Our target is a DUF1840 domain-containing protein from Inhella, or possibly one domain of it: MLIAFRSKADADVLMLWGPAQEVLNALGRLPAPEGIFLPEHIGAALQALELALQQPPIEADAGTDSQDDDTLVTLRRRAWPVKSQLERALAMKVPVLWGPA

The starting binder is an 87-residue miniprotein: SEEEKDLEQMLKILKKTIKRMKKSPEWKKEKRKIRKRLRKLLKAKGEDFPLNLYPEGDPKDGVKFVFPPEDPKKTKDFIKKILKALD

The two are predicted to dock like this:
Amino acid sequence: MLIAFRSKADADVLMLWGPAQEVLNALGRLPAPEGIFLPEHIGAALQALELALQQPPIEADAGTDSQDDDTLVTLRRRAWPVKSQLERALAMKVPVLWGPA
Amino acid sequence: SEEEKDLEQMLKILKKTIKRMKKSPEWKKEKRKIRKRLRKLLKAKGEDFPLNLYPEGDPKDGVKFVFPPEDPKKTKDFIKKILKALD
Repeated sequence: MLIAFRSKADADVLMLWGPAQEVLNALGRLPAPEGIFLPEHIGAALQALELALQQPPIEADAGTDSQDDDTLVTLRRRAWPVKSQLERALAMKVPVLWGPA
Repeated sequence: SEEEKDLEQMLKILKKTIKRMKKSPEWKKEKRKIRKRLRKLLKAKGEDFPLNLYPEGDPKDGVKFVFPPEDPKKTKDFIKKILKALD
């Protein structure tokens, strides 16, 4: 399933459902296939993402292969365009929506 | 596969976006920026940052995408398809 993040403030961001769930979770949202960041909620979402990107990547419950440091790098790469979109949307006081492309 | 169907859908959306961008007076400038980034991604291992088809200022109906496939070969094939669409 292809997900689109849309805002008047920036270009659409397209990603597959799997990566989209990871990004939404980092933004403090339960990963639903569609939803909205109202302008008043964007600050908290950006703060949640920043905290998620600062966490140590090593989780004991992630199994024996959890020593891959790529998990945090991958999240940063996938989240960056949505983070940029949210930052612009906050500045313009417009929402960001996501849903099936 | 389901991933292939999703990638085909993404490519169709990107081609539609590129067709609109070709009508812009800024197209030659934006095309050069997009080609430069795509060629850098073809040469660089592990770069999967999204392509911004409206890279600056006031994107209107542009598209960014996060995901080429994690497989480097599939990623390169997808980028080559986008490069052809820029022509």

The site centers on a target strand running from D12 to L16. The binder's second strand pairs with it, backbone to backbone, and the binder's first helix lies against the target's M1, L2, L14 and L16. Nearby, a target loop presents A9, D10 and A11, and a helical stretch presents R77, R78, P81 and R88.

All the structures and outcomes here are computed, and none has been checked by experiment. Edits are always to the binder, and each mutant is compared with the parent, the best design up to that point.

We begin with P69A, at a loop proline that makes no lasting contact with the target. What it produces is essentially unaltered predicted binding. The alanine stays clear of the target too, though the binder's V63 now touches the target's D12. The proline's rigidity seems dispensable, and we keep the parent.

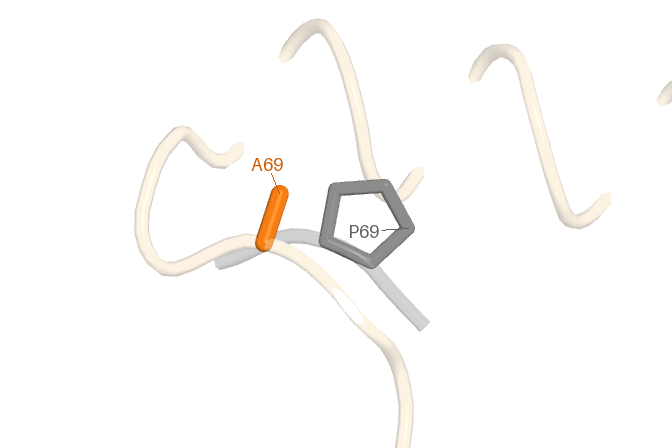
P69A, with no target residue near enough to draw; these close-ups show old side chains in gray, new ones in orange and target residues in blue. The close-ups each come from a single predicted structure, whose polar contacts are dashed; the text follows the consensus of the predictions, so the two can differ.

F49L changes a first-strand residue that rests against the target's R77. With leucine there, the binder is predicted to hold the target about as firmly. The smaller side chain only grazes R77, suggesting that the ring's contact contributes little. The parent stays.

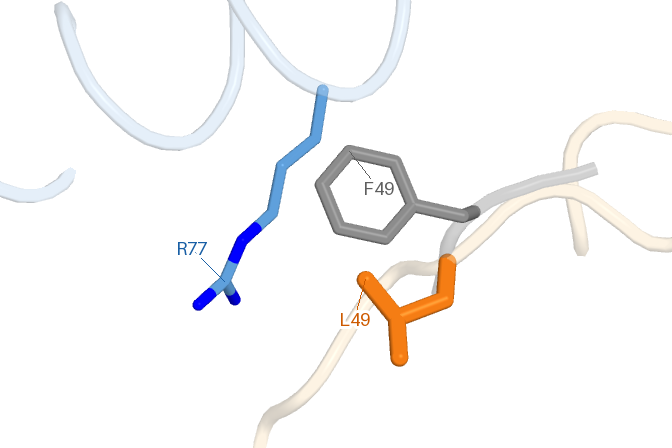
F49L beside the target's R77.

Next come K64N and V66A together, in the pairing strand. K64 forms a salt bridge with the target's D10 and touches A11 and V13, while V66 lies against M15, R78 and P81. Both make backbone hydrogen bonds to the target strand. So here's the deal with this mutant: it is predicted to bind worse. It yields no reliable bound arrangement, and we drop it. Shorter side chains may leave the paired strands poorly supported, but we can't apportion the blame.

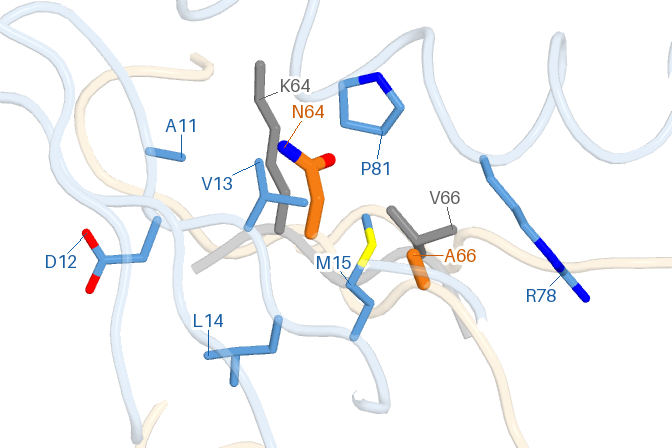
K64N and V66A among the target's A11 to M15, R78 and P81.

F67Y adds a hydroxyl to a second-strand ring that just brushes the target's R78. In the model, it appears to leave binding unaffected. The tyrosine settles against R78 and makes a backbone hydrogen bond with L14, while the binder's F65 loses touch with L14. The changes may cancel, and the edit isn't kept.

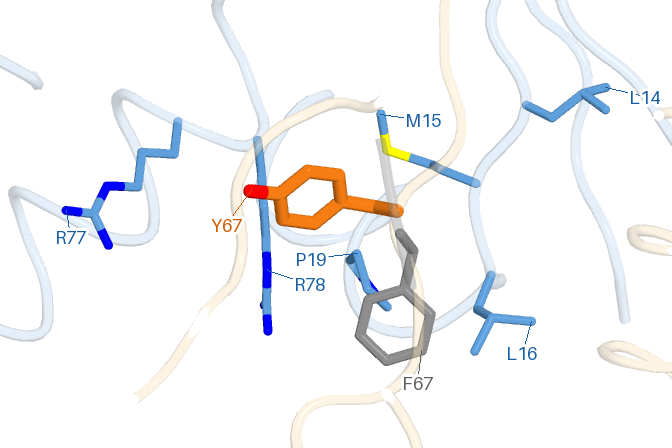
F67Y with the target's L14, M15, L16, R77 and R78.

E3Y sits early in the first helix, where the glutamate hardly reaches the target's L16. Predicted affinity is maintained. The tyrosine does lie against L16, and the binder's D48 meets the target's R78, but these peripheral contacts apparently add little. The parent stands.

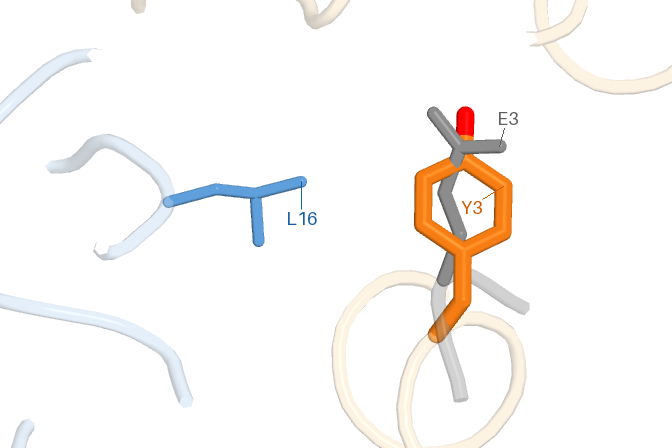
E3Y next to the target's L16.

V66F enlarges the strand valine that touches the target's M15, R78 and P81. Judged against the parent, the modeled hold is neither firmer nor looser. The phenylalanine preserves the backbone bond to L14 and the contacts with M15 and R78, and trades P81 for P19. There seems to be room for a ring but no reward, so valine remains.

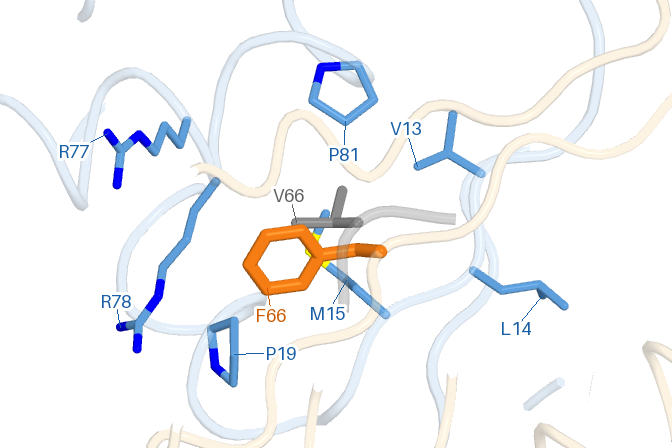
V66F near the target's M15, P19, R78 and P81.

F65G removes a second-strand side chain that leans on the target's L14. What this produces is much the same computed binding. Glycine scarcely touches L14, and the binder's K60 picks up the target's A9. Perhaps the binder's I13 and V63 cover L14 well enough. We don't carry it forward.

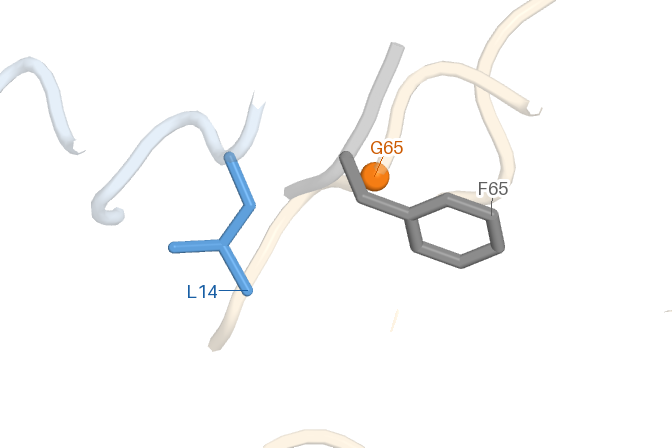
F65G beside the target's L14.

Now take D6I with F49Y. In the first helix, D6 hydrogen-bonds to the backbone of the target's M1 and touches M1 and L16; F49 rests on R77. With these edits, the binder is expected to hold the target less firmly. No trustworthy placement emerges, and we discard the pair. Isoleucine can't supply aspartate's hydrogen bond, which is a plausible cause, but the tyrosine could also be responsible.

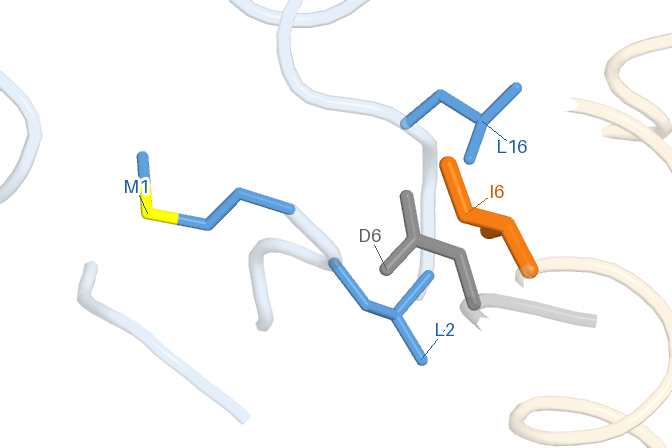
D6I with the target's M1, L2 and L16.

M10F changes a first-helix methionine that contacts the target's L2. Here the prediction is that the mutant binds worse. The ring reaches both L2 and L14, and the binder's K60 meets A9, but its F49 comes away from R77. A bulky, rigid side chain may shift how the binder sits. Methionine stays.

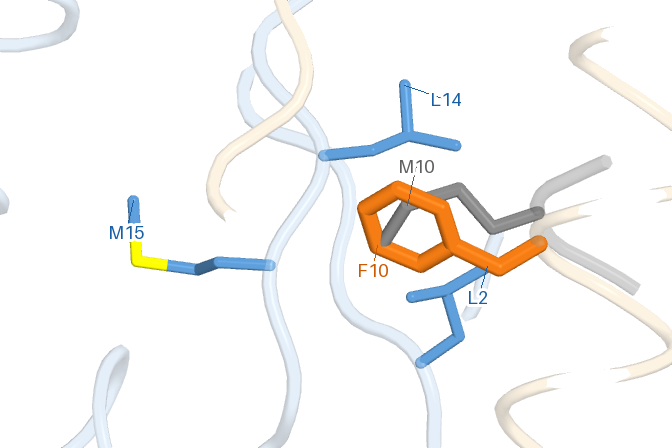
M10F against the target's L2, L14 and M15.

G62V alters the loop glycine just before the pairing strand, whose backbone hydrogen-bonds to the target's D12. As modeled, it appears to impair binding. That bond disappears, the valine merely skims A11 and D12, and the binder's P50 loses the target's P81. Glycine can adopt backbone angles that a branched residue resists, and this turn probably needs them. We keep glycine.

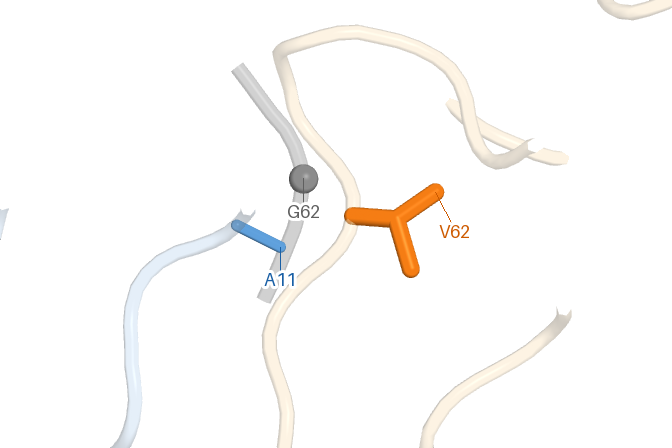
G62V near the target's A11.

The next mutant combines P59R and P69A, both in loops. P59 only brushes the target's D10, A11 and R88, and P69 has no regular contact. Predicted affinity increases, and this becomes the parent. R59 forms a salt bridge with D10, makes a backbone hydrogen bond with A11, and lies along R88 despite their like charges. A69 just grazes R78. Elsewhere, the binder's D48 meets R78, and its K64 hydrogen-bonds to the backbone of P81. Since P69A alone was neutral, P59R probably accounts for the gain, perhaps by freeing the backbone and giving the loop a longer reach.

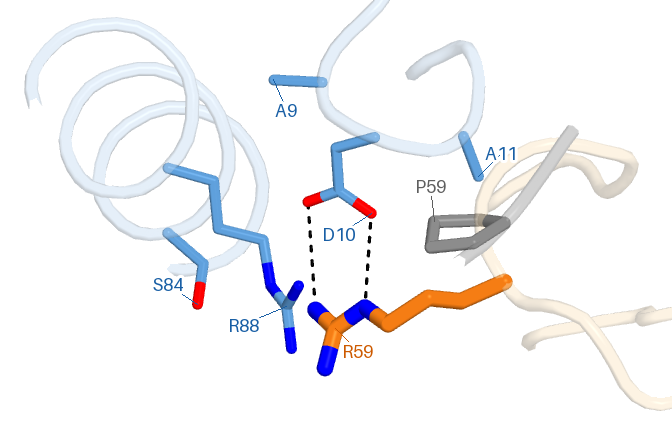
P59R among the target's A9, D10, A11, S84 and R88.

K64Y replaces the strand lysine that now bridges to the target's D10, hydrogen-bonds to P81's backbone, and touches A11, V13 and P81. Against the parent, the predicted hold is far looser. Tyrosine preserves the strand pairing and the packing, even adding W80, but loses the salt bridge and the bond to P81. The binder's R59 gains a hydrogen bond to S84 and loses its bond to A11. This spot likely needs lysine's slender chain and charged tip, so lysine stays.

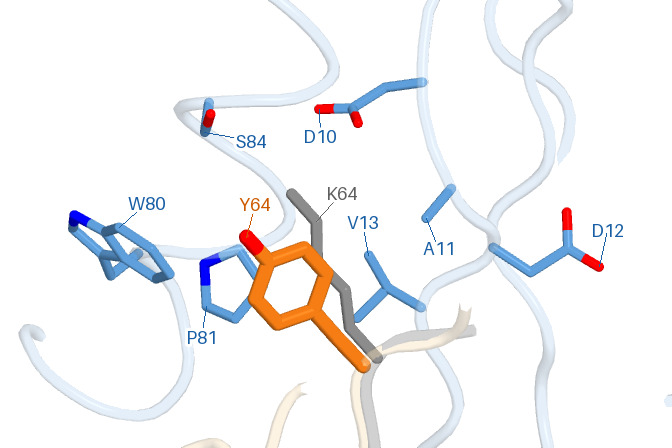
K64Y with the target's D10 to V13, W80, P81 and S84.

P50V changes a first-strand proline that sits against the target's P81. What it produces is tighter predicted binding, and we have a new parent. Valine touches the same P81, and the binder's L7 now reaches the target's L16. The local contacts explain little, but valine suits a strand and restores the backbone NH that proline lacks, so it may steady the binder's sheet.

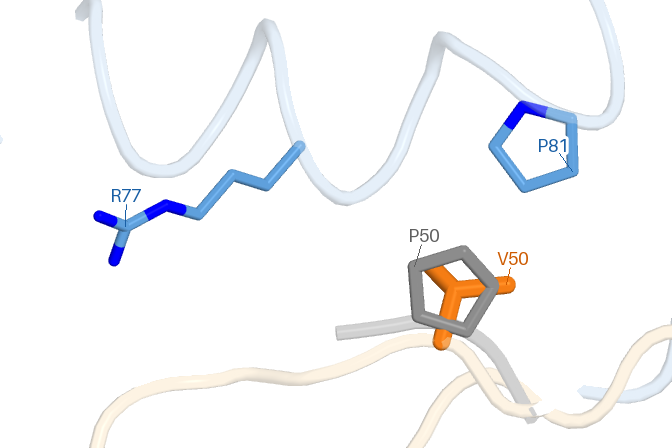
P50V beside the target's R77 and P81.

F78L lies in the binder's third helix, where the phenylalanine has no consistent contact with the target. With this edit, the binder is predicted to hold the target more firmly, so it joins the parent. Leucine makes no steady contact either. The interface doesn't explain the gain; a change in the binder's internal packing is one possibility.

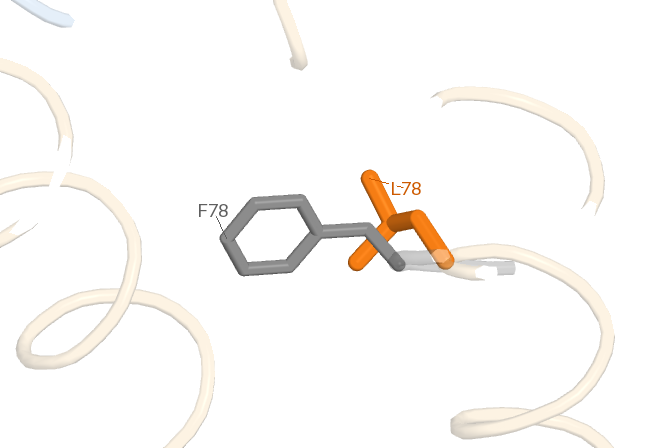
F78L, with no target residue close enough to show.

K60P changes a loop lysine that, in this parent, touches the target's A9. The deal with this one is that it binds worse in the model. Proline makes only glancing contact with K8, D10 and A11, and the packing on A9 is gone. It may also stiffen a loop that has to fit the target. We reject it.

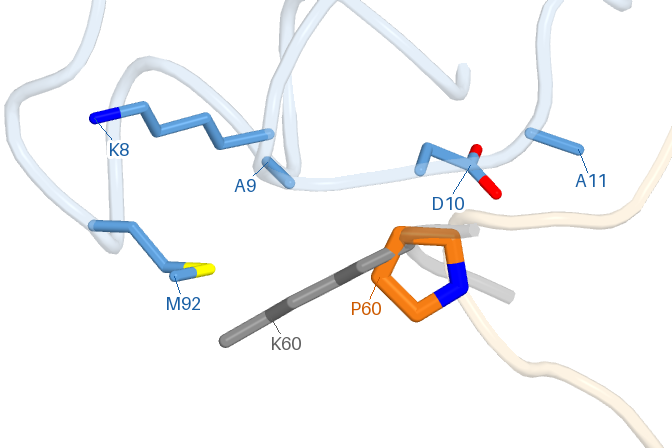
K60P near the target's K8 to A11 and M92.

V50P puts proline back in the first strand, where valine contacts the target's P81. What is modeled here appears to impair binding severely. Proline still touches P81, and the binder's E70 even gains a salt bridge with the target's R78. The contacts don't account for the loss, which again points to valine supporting the strand. Valine stays.

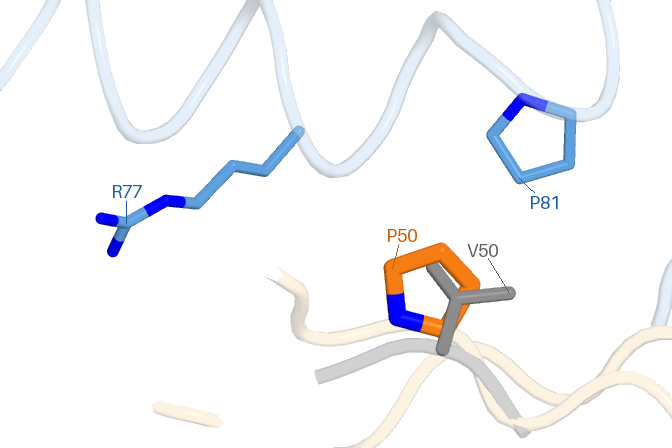
V50P with the target's R77 and P81.

R59Y replaces the loop arginine that engages the target's D10, A11 and R88. The mutant's expected affinity is maintained. Tyrosine gives up the salt bridge and the backbone bond, but spreads across A9, D10, A11 and R88, and removes the like-charge pairing with R88. A large side chain covering this patch may matter more than its charge. We retain arginine.

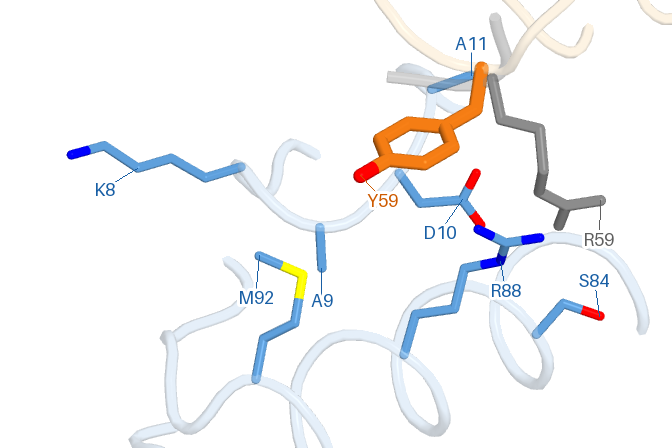
R59Y among the target's K8 to A11, S84, R88 and M92.

E8D and E70N change a first-helix residue and a loop residue, neither in steady contact with the target in this parent. By comparison, the computed hold is neither firmer nor looser. The replacements also stay clear of the target, which probably explains the indifference. Neither is kept.

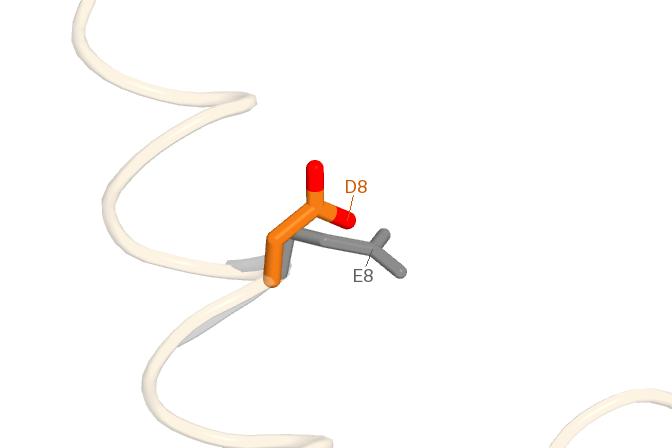
E8D, with no target residue within drawing range.

M10A comes paired with E47G. M10 touches the target's L2, and E47, in a loop, lies against R77 and forms a salt bridge with it. What the pair produces is about the same predicted binding. Alanine still touches L2, and glycine hydrogen-bonds to R77 through its backbone. The binder's D48 loses its salt bridge with the target's R78 while E70 gains one, and F49 and K60 pick up the target's R77 and K8. These exchanges may balance out, and the parent is unchanged.

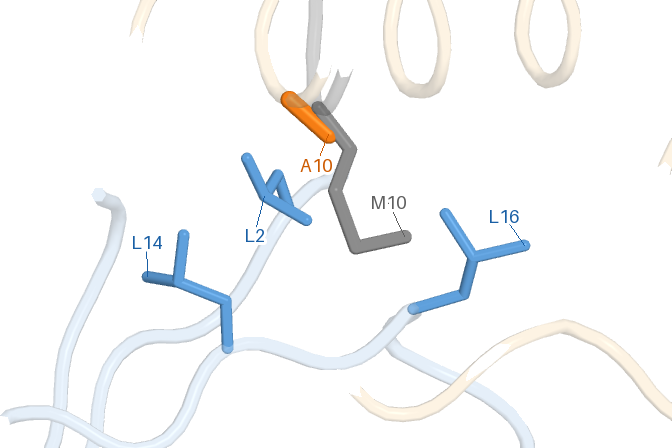
M10A with the target's L2, L14 and L16.

The best design overall carries P50V, P59R, P69A and F78L: SEEEKDLEQMLKILKKTIKRMKKSPEWKKEKRKIRKRLRKLLKAKGEDFVLNLYPEGDRKDGVKFVFPAEDPKKTKDLIKKILKALD

It is predicted to bind far better than the starting design, and its interface is modeled with confidence.

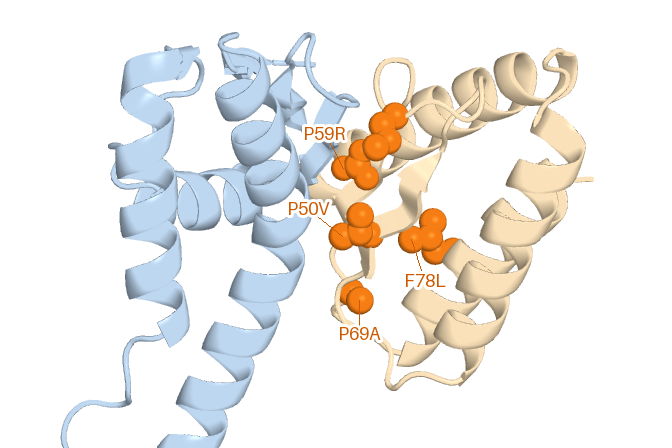
The final complex, with the target in pale blue, the binder in pale orange and the side chains that differ from the start as orange spheres.

So what does this target want? The predictions favor a binder strand paired with the target's D12 and L14, entered through glycine at 62. They favor lysine at 64, reaching the target's D10, and a hydrophobic residue at 66, where valine and phenylalanine both serve. In the preceding loop, they favor a large residue at 59, arginine or tyrosine, spanning D10 to R88, and lysine over proline at 60.

Against the target's P81, they favor valine at 50, and within the binder, leucine at 78. The first helix covers the target's M1, L2, L14 and L16, with methionine or perhaps something smaller at 10; aspartate at 6 is the cautious choice. Acidic residues around the target's R77 and R78 suit those charges, though the particular pairings seem interchangeable.

The things to avoid, on these predictions, are proline at 50, 59 or 60, valine at 62, an aromatic ring at 10 or 64, and shortening 64 and 66 together. Extra contacts alone don't reliably help, and the modeled binding appears to depend as much on side chains that let the binder's strands and loops take the shape the target presents.